A tryptophan in a loop, just ahead of a Cys-Pro-Asp-Cys motif, is the most distinctive residue of this site on a thioredoxin family protein from unclassified Candidatus Bathyarchaeota. A 90-residue minibinder meets the site with its second and third helices. All structures described here, and every gain or loss in binding, are estimated by computation rather than measured.

The target sequence, possibly one domain of the protein, is: MTDTYDIEELRRNSEPVSDYMSRVGGASSPFTRRLDEYALEKTAIQGLKRYVEDSVVIVFSAEWCPDCYRHVPVLSLISDATGLEVNVFGRLMRDAKNPKELWKIPPSPAEVKDFDVVRIPLIVVLNRDGAKIGEIVENPPEGQTLEEALRDILRKA

The starting binder is: GRRERRRLRRAIRRFRRRMRREIRATGGRDIDLIVRLFQEAYRLYDRFHASPDFDDEHLMMLFTIFQLLDKALRRAMAAEDARSGGGAAQ

Folding the sequences together gives this model.
């Protein structure tokens, strides 16, 4: 809403979703299973293609998090189908001794503070100027696919 | 090769056994211990994932370890909150 982020710095400090999926994937991986099982909703994908050149998606994810297994692979499919840029900050860890800075213990990325990460996955949509135009926290709204939720964010921007 | 894959697997199993033993020995209440074990698990993952012999079984063993550590951490946090906020509950 009010924050503007340095997209080039975010790109340098994160990994493209394809690299993240390569790192967490494998024949028995829940990330790979979801990737293989999910079918994108085609109408939402066509709608997304109209807006992707002006947007960058930032994701905070943890390898131990079932909601991350559920959603990050879908973001990878969306990126492949539309060209939407998706960058991932992984390896989040709870800092149980510091309730005001819940995620701020290594190996969690320092950027968790900048985005006020509370629940994961956190999916943030930035425009090309680095302004936040929307987010999805943990799950898309009930009744919506992830691609539909992203389309709605981009369409309103 | 096969010999190195077995060595990696044994190291992961050894870590899991030590992790469980140490957590049990403190009654699951030592948050500092669980945090250190979690950080150690991430370091183990990064080191082993870099090996050309790292395979799907190793990955799944480490993911299981992460899930067990998160559960232990959340249980320890809940127990600490109950002691701090609700001292009359006992």

Each variant is built on the template, the best design so far, and compared with it. Substitutions are always in the binder.

The first variant, Tyr45Ile, replaces a helix 2 tyrosine that lies against the target's Arg23 and hydrogen-bonds to it, backbone included. With isoleucine in place, the binder is predicted to bind far worse. No reliable complex emerges, perhaps because a short, branched side chain lacks the reach and breadth of an aromatic ring.

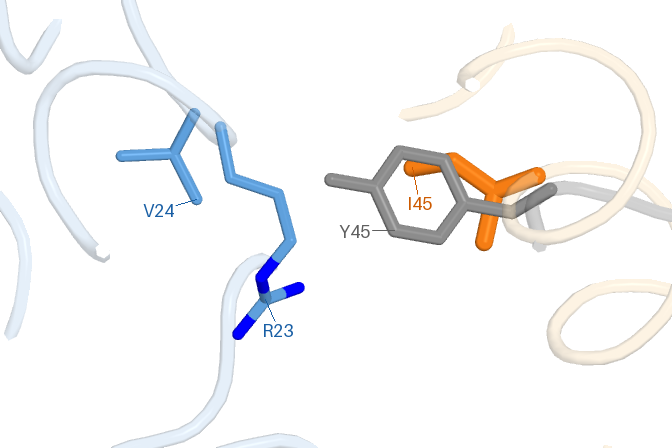
Tyr45Ile beside Arg23 and Val24, with the old side chain gray, the new one orange and target residues blue. Only one of the repeated predictions is pictured each time, with dashes for its possible hydrogen bonds; the text counts only contacts that most of the models share.

Gln39Asn and Asp46Asn come together on helix 2. Gln39 touches the target's Met93 and hydrogen-bonds to its Pro106 backbone, while Asp46 forms a salt bridge with its Arg91. There is reason to expect much weaker binding, and the docking becomes uncertain. Either the shorter amide or the lost charge could be responsible.

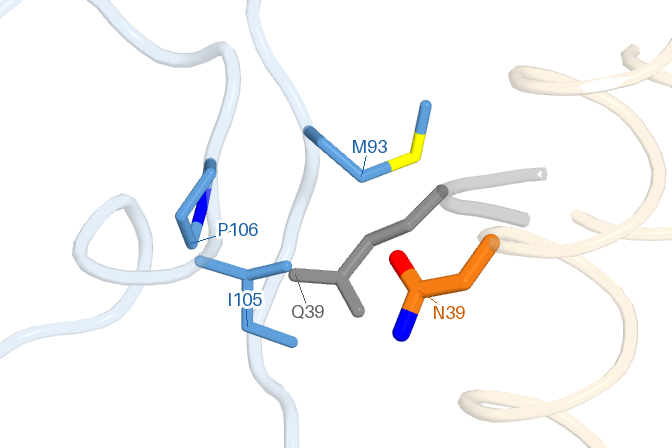
Gln39Asn with the target's Met93, Ile105 and Pro106.

Leu59Tyr alters a helix 3 residue that only grazes the target's Arg23 to Gly26 and Ser29. Swap in tyrosine and the binder ends up weaker in prediction, without a dependable pose. The ring may be too bulky beside this loop.

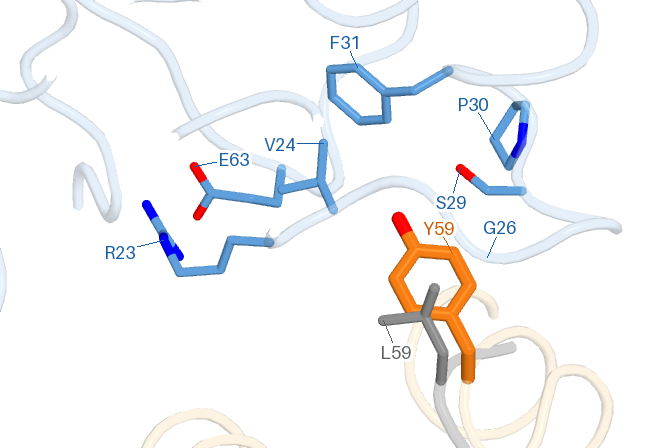
Leu59Tyr near the target's Arg23, Val24, Gly26 and Ser29.

Tyr42Leu is paired with Phe63His. Tyr42 hydrogen-bonds to the target's Trp64 and Leu92 backbone and rests on Arg91 and Pro107; Phe63 contacts the target's Val24, Pro30, Phe31 and Glu63. With both in place, modelled binding is far worse and the pose unresolved. Leucine cannot make those hydrogen bonds and histidine is more polar than phenylalanine, so either could contribute.

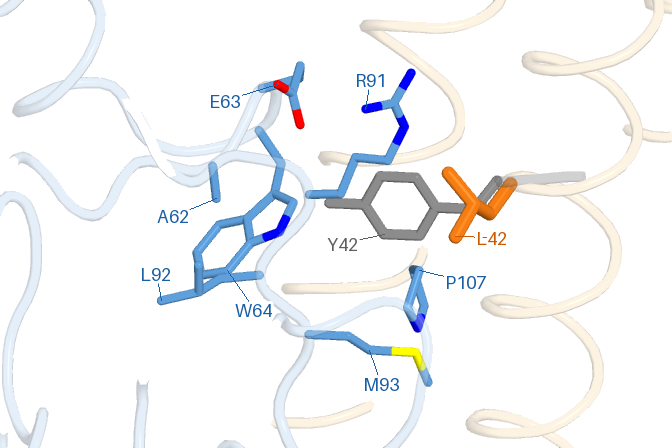
Tyr42Leu, overlaid on the earlier pose, with the target's Trp64, Arg91, Leu92 and Pro107.

Leu59Ile and Asp70Asn change the lightly engaged leucine and an aspartate that touches the target's Trp64 and pairs with its Arg94. There is reason to expect stronger binding, and this variant becomes the template. Ile59 settles against the target's Ser29, and Asn70 keeps the Trp64 contact without the salt bridge. The binder's Tyr42 gains packing with Trp64, Leu92 and Met93, while its Tyr45 loses a hydrogen bond to Arg23 and its Met60 leaves Ser28 and Pro30. Better seating may outweigh these losses, though neither substitution can be credited alone.

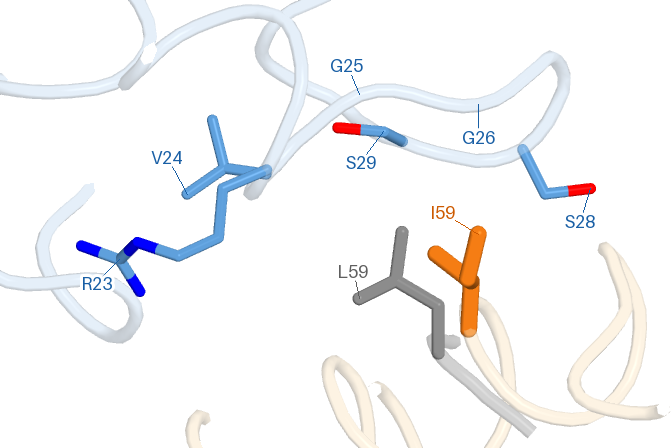
Leu59Ile with the target's Val24, Gly26, Ser28 and Ser29.

Asp56Ser shortens a helix 3 residue that hydrogen-bonds to the target's Ala27 and Ser28 backbone and to the Ser28 side chain. Swap in serine and predicted binding falls sharply, leaving no credible pose. A carboxylate can accept several hydrogen bonds from a loop, which a small hydroxyl probably cannot match.

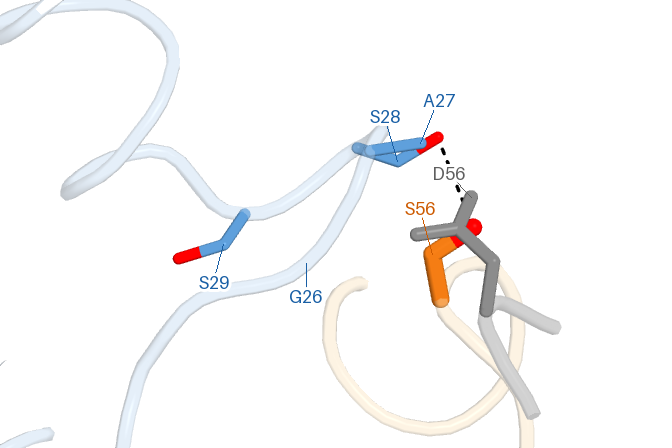
Asp56Ser beside the target loop from Gly26 to Ser29.

Phe66Ile removes a helix 3 ring lying against the target's Glu63 and Trp64. With isoleucine in place, the binder is expected to bind far worse, and its placement is uncertain. Hydrophobicity alone seems insufficient beside the tryptophan.

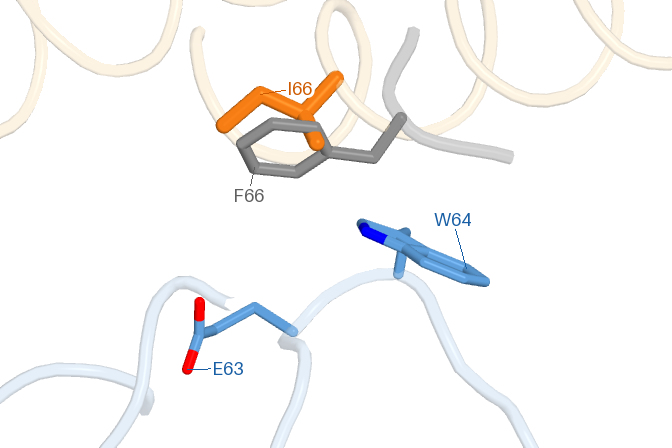
Phe66Ile with the target's Glu63 and Trp64.

Gln39Glu changes the amide that meets the target's Met93 and Pro106 backbone. There is reason to expect much weaker binding, with no trustworthy complex. Glutamate keeps the length but cannot donate a hydrogen bond to the proline carbonyl, and its charge is probably unwelcome there.

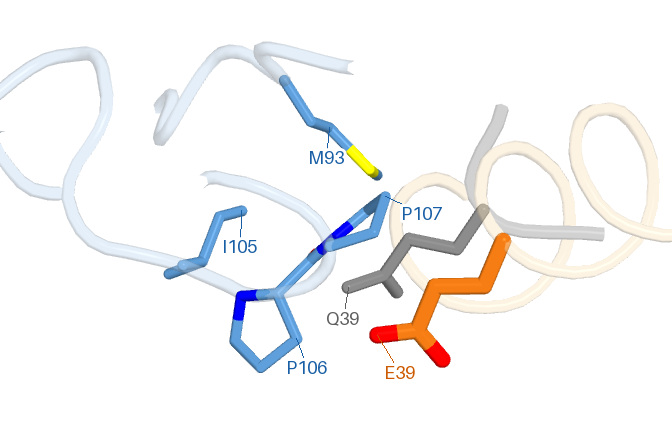
Gln39Glu with the target's Met93, Pro106 and Pro107.

Val35Ala accompanies Phe63Pro. Val35, on helix 2, touches the target's Met93, and Phe63 now contacts its Pro30, Phe31, Glu63 and Tyr69. Swap in both and the binder ends up far weaker in the model, with no settled pose. Both remove nonpolar surface, and proline may also distort helix 3.

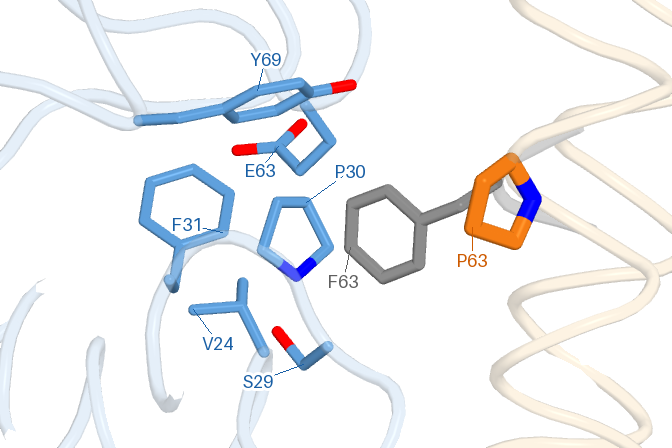
Phe63Pro, overlaid on the earlier pose, with the target's Pro30, Phe31, Glu63 and Tyr69.

Asp56Tyr and Phe63Gln replace the carboxylate at the target's Ala27 and Ser28 and the ring beside its Pro30 and Phe31. With these in place, predicted binding is far worse and the docking unreliable. Tyrosine may crowd the loop, while glutamine may suit the nonpolar patch poorly.

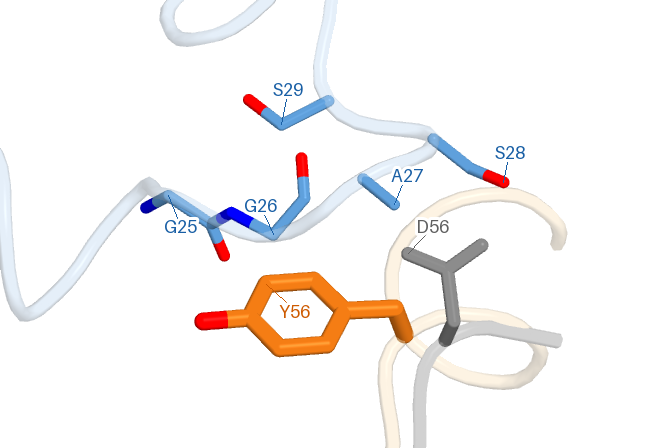
Asp56Tyr, overlaid on the earlier pose, beside the target's Gly25 to Ser29.

His49Ser alters a helix 2 residue that rests on the target's Arg23 and hydrogen-bonds to its backbone. There is reason to expect much weaker binding. A pose persists, but Ser49 scarcely reaches Arg23. The binder's Tyr42 also loses contact with Leu92 and its Leu73 with Arg94, although its Met60 regains Ser28. Histidine's reach probably helps secure this edge of the interface.

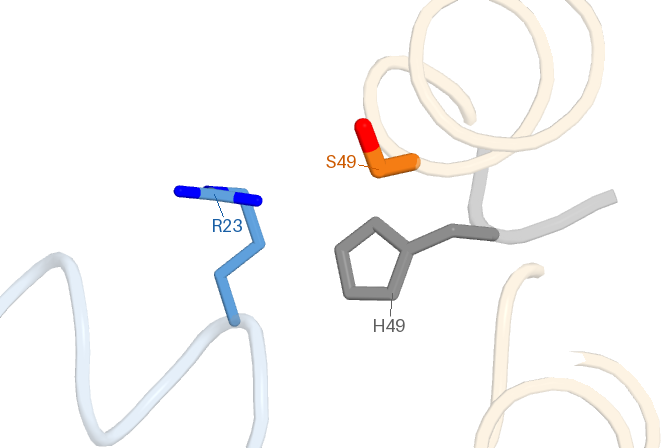
His49Ser with the target's Arg23.

Phe38Val is combined with Met77Asn. Phe38, on helix 2, lies against the target's Trp64 and Met93, and Met77, on helix 3, against its Ala96. Swap in the pair and computed binding drops steeply, without a convincing pose. Lost nonpolar packing at either position could explain it.

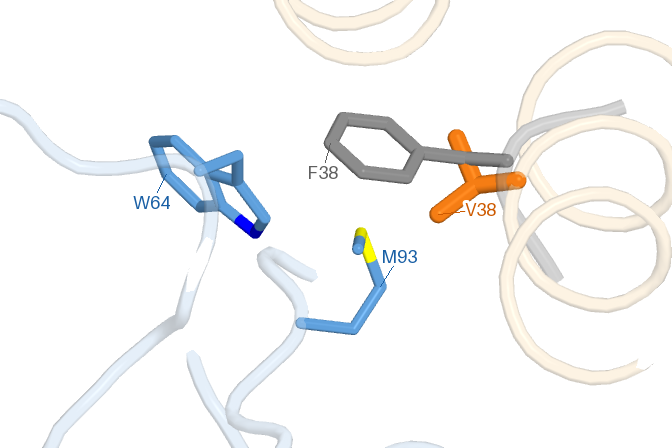
Phe38Val with the target's Trp64 and Met93.

Phe66Asn returns to the ring beside the target's Glu63 and Trp64. With asparagine in place, the binder is predicted to bind far worse, and no clear pose is found. Like isoleucine, the amide presumably lacks the broad face needed to cover the tryptophan.

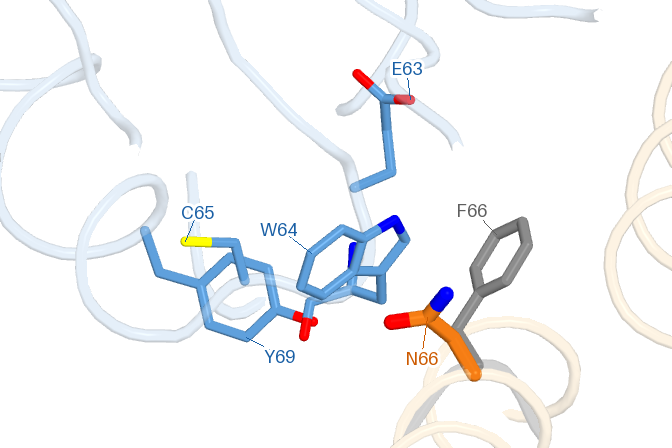
Phe66Asn, overlaid on the earlier pose, with the target's Glu63, Trp64 and Tyr69.

Tyr42Arg and Phe66Tyr change two neighbours of the target's Trp64; Tyr42 also contacts its Arg91 to Met93 and Pro107, and Phe66 its Glu63. There is reason to expect far weaker binding, and the pose is again doubtful. The new arginine may be repelled by the target's Arg91, but the added hydroxyl at position 66 could also matter.

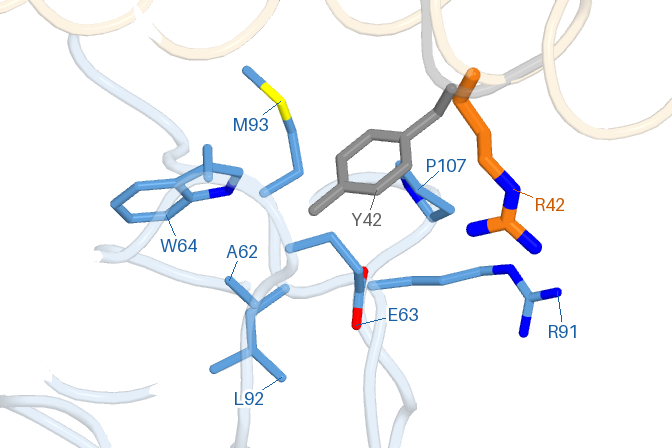
Tyr42Arg, overlaid on the earlier pose, with the target's Trp64, Arg91, Met93 and Pro107.

Tyr45Trp replaces a tyrosine that retains a hydrogen bond to the target's Arg23 backbone. Swap in tryptophan and the binder ends up stronger in prediction, making this the new template. Trp45 only brushes the target's Arg23 and Val24, while the binder's Met60 regains Ser28. These contacts do not explain the gain, but the contrast with isoleucine suggests that a large aromatic matters more than the hydrogen bond.

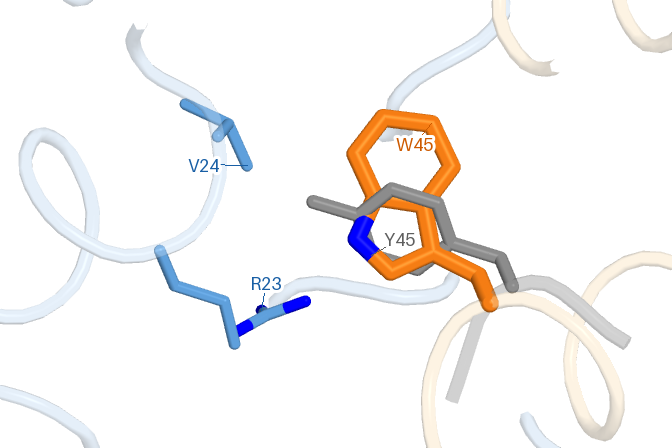
Tyr45Trp with the target's Arg23 and Val24.

Phe63Tyr is paired with Met77Glu. Phe63 now touches the target's Ser29, Pro30, Phe31 and Tyr69, and Met77 its Arg94 and Ala96. With both in place, the binder is expected to bind worse. Yet both keep their packing, Tyr63 adds hydrogen bonds to the target's Ser29 and Val24 backbone, and Glu77 forms a salt bridge with its Arg94. The new bonds may not repay the cost of stripping water from polar groups.

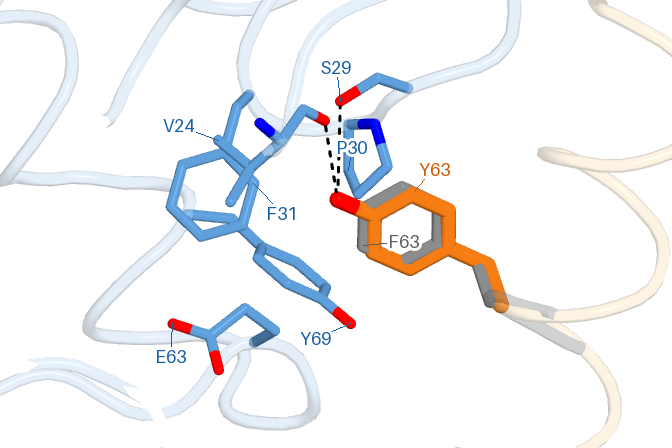
Phe63Tyr with the target's Val24, Ser29, Pro30, Phe31 and Tyr69.

Phe38Gln replaces the ring against the target's Trp64 and Met93. There is reason to expect much weaker binding, with no reliable pose. As this substitution stands alone, it suggests that the ring itself is needed over these nonpolar residues.

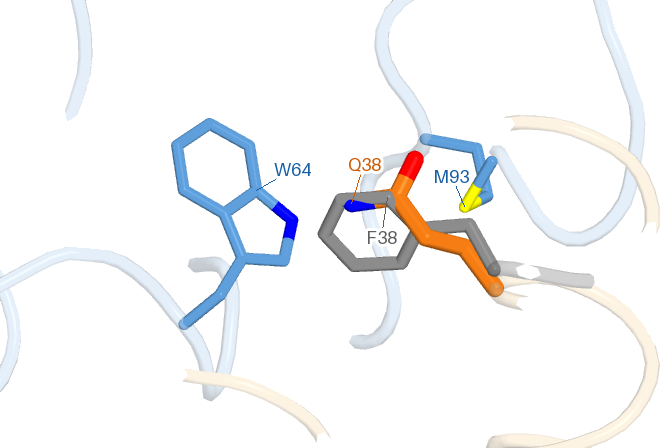
Phe38Gln with the target's Trp64 and Met93.

The best design overall carries Tyr45Trp, Leu59Ile and Asp70Asn. Its interface is modelled with confidence, and it is predicted to bind far better than the starting binder.

Its sequence is: GRRERRRLRRAIRRFRRRMRREIRATGGRDIDLIVRLFQEAYRLWDRFHASPDFDDEHIMMLFTIFQLLNKALRRAMAAEDARSGGGAAQ

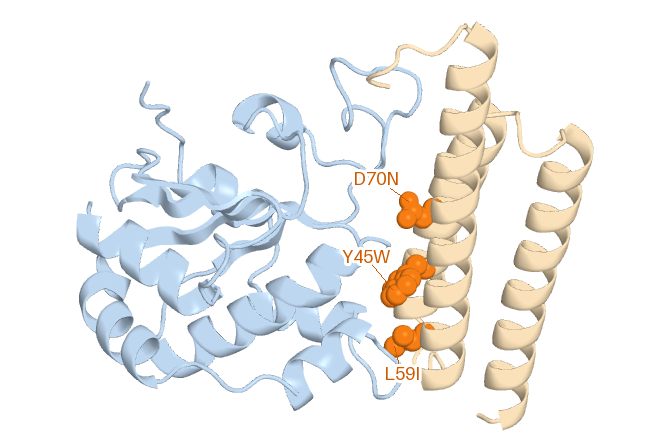
The final complex, with the target pale blue, the binder pale orange and side chains that differ from the start as orange spheres.

The predictions favor a binder that surrounds the target's Trp64 with aromatic rings: phenylalanine at 38 and 66 and, on evidence from paired substitutions only, tyrosine at 42. With the same caveat, they favor phenylalanine at 63, over the target's Pro30 and Phe31. The polar anchors are Gln39 at the target's Pro106 backbone, His49 at its Arg23, and Asp56 at its Ala27 and Ser28. Tryptophan is preferred at 45, and isoleucine at 59 together with asparagine at 70. The models disfavor shrinking the aromatics or the anchors, placing a negative charge at 39, or putting a bulky ring at 59, and added hydrogen bonds or salt bridges do not by themselves ensure better predicted binding.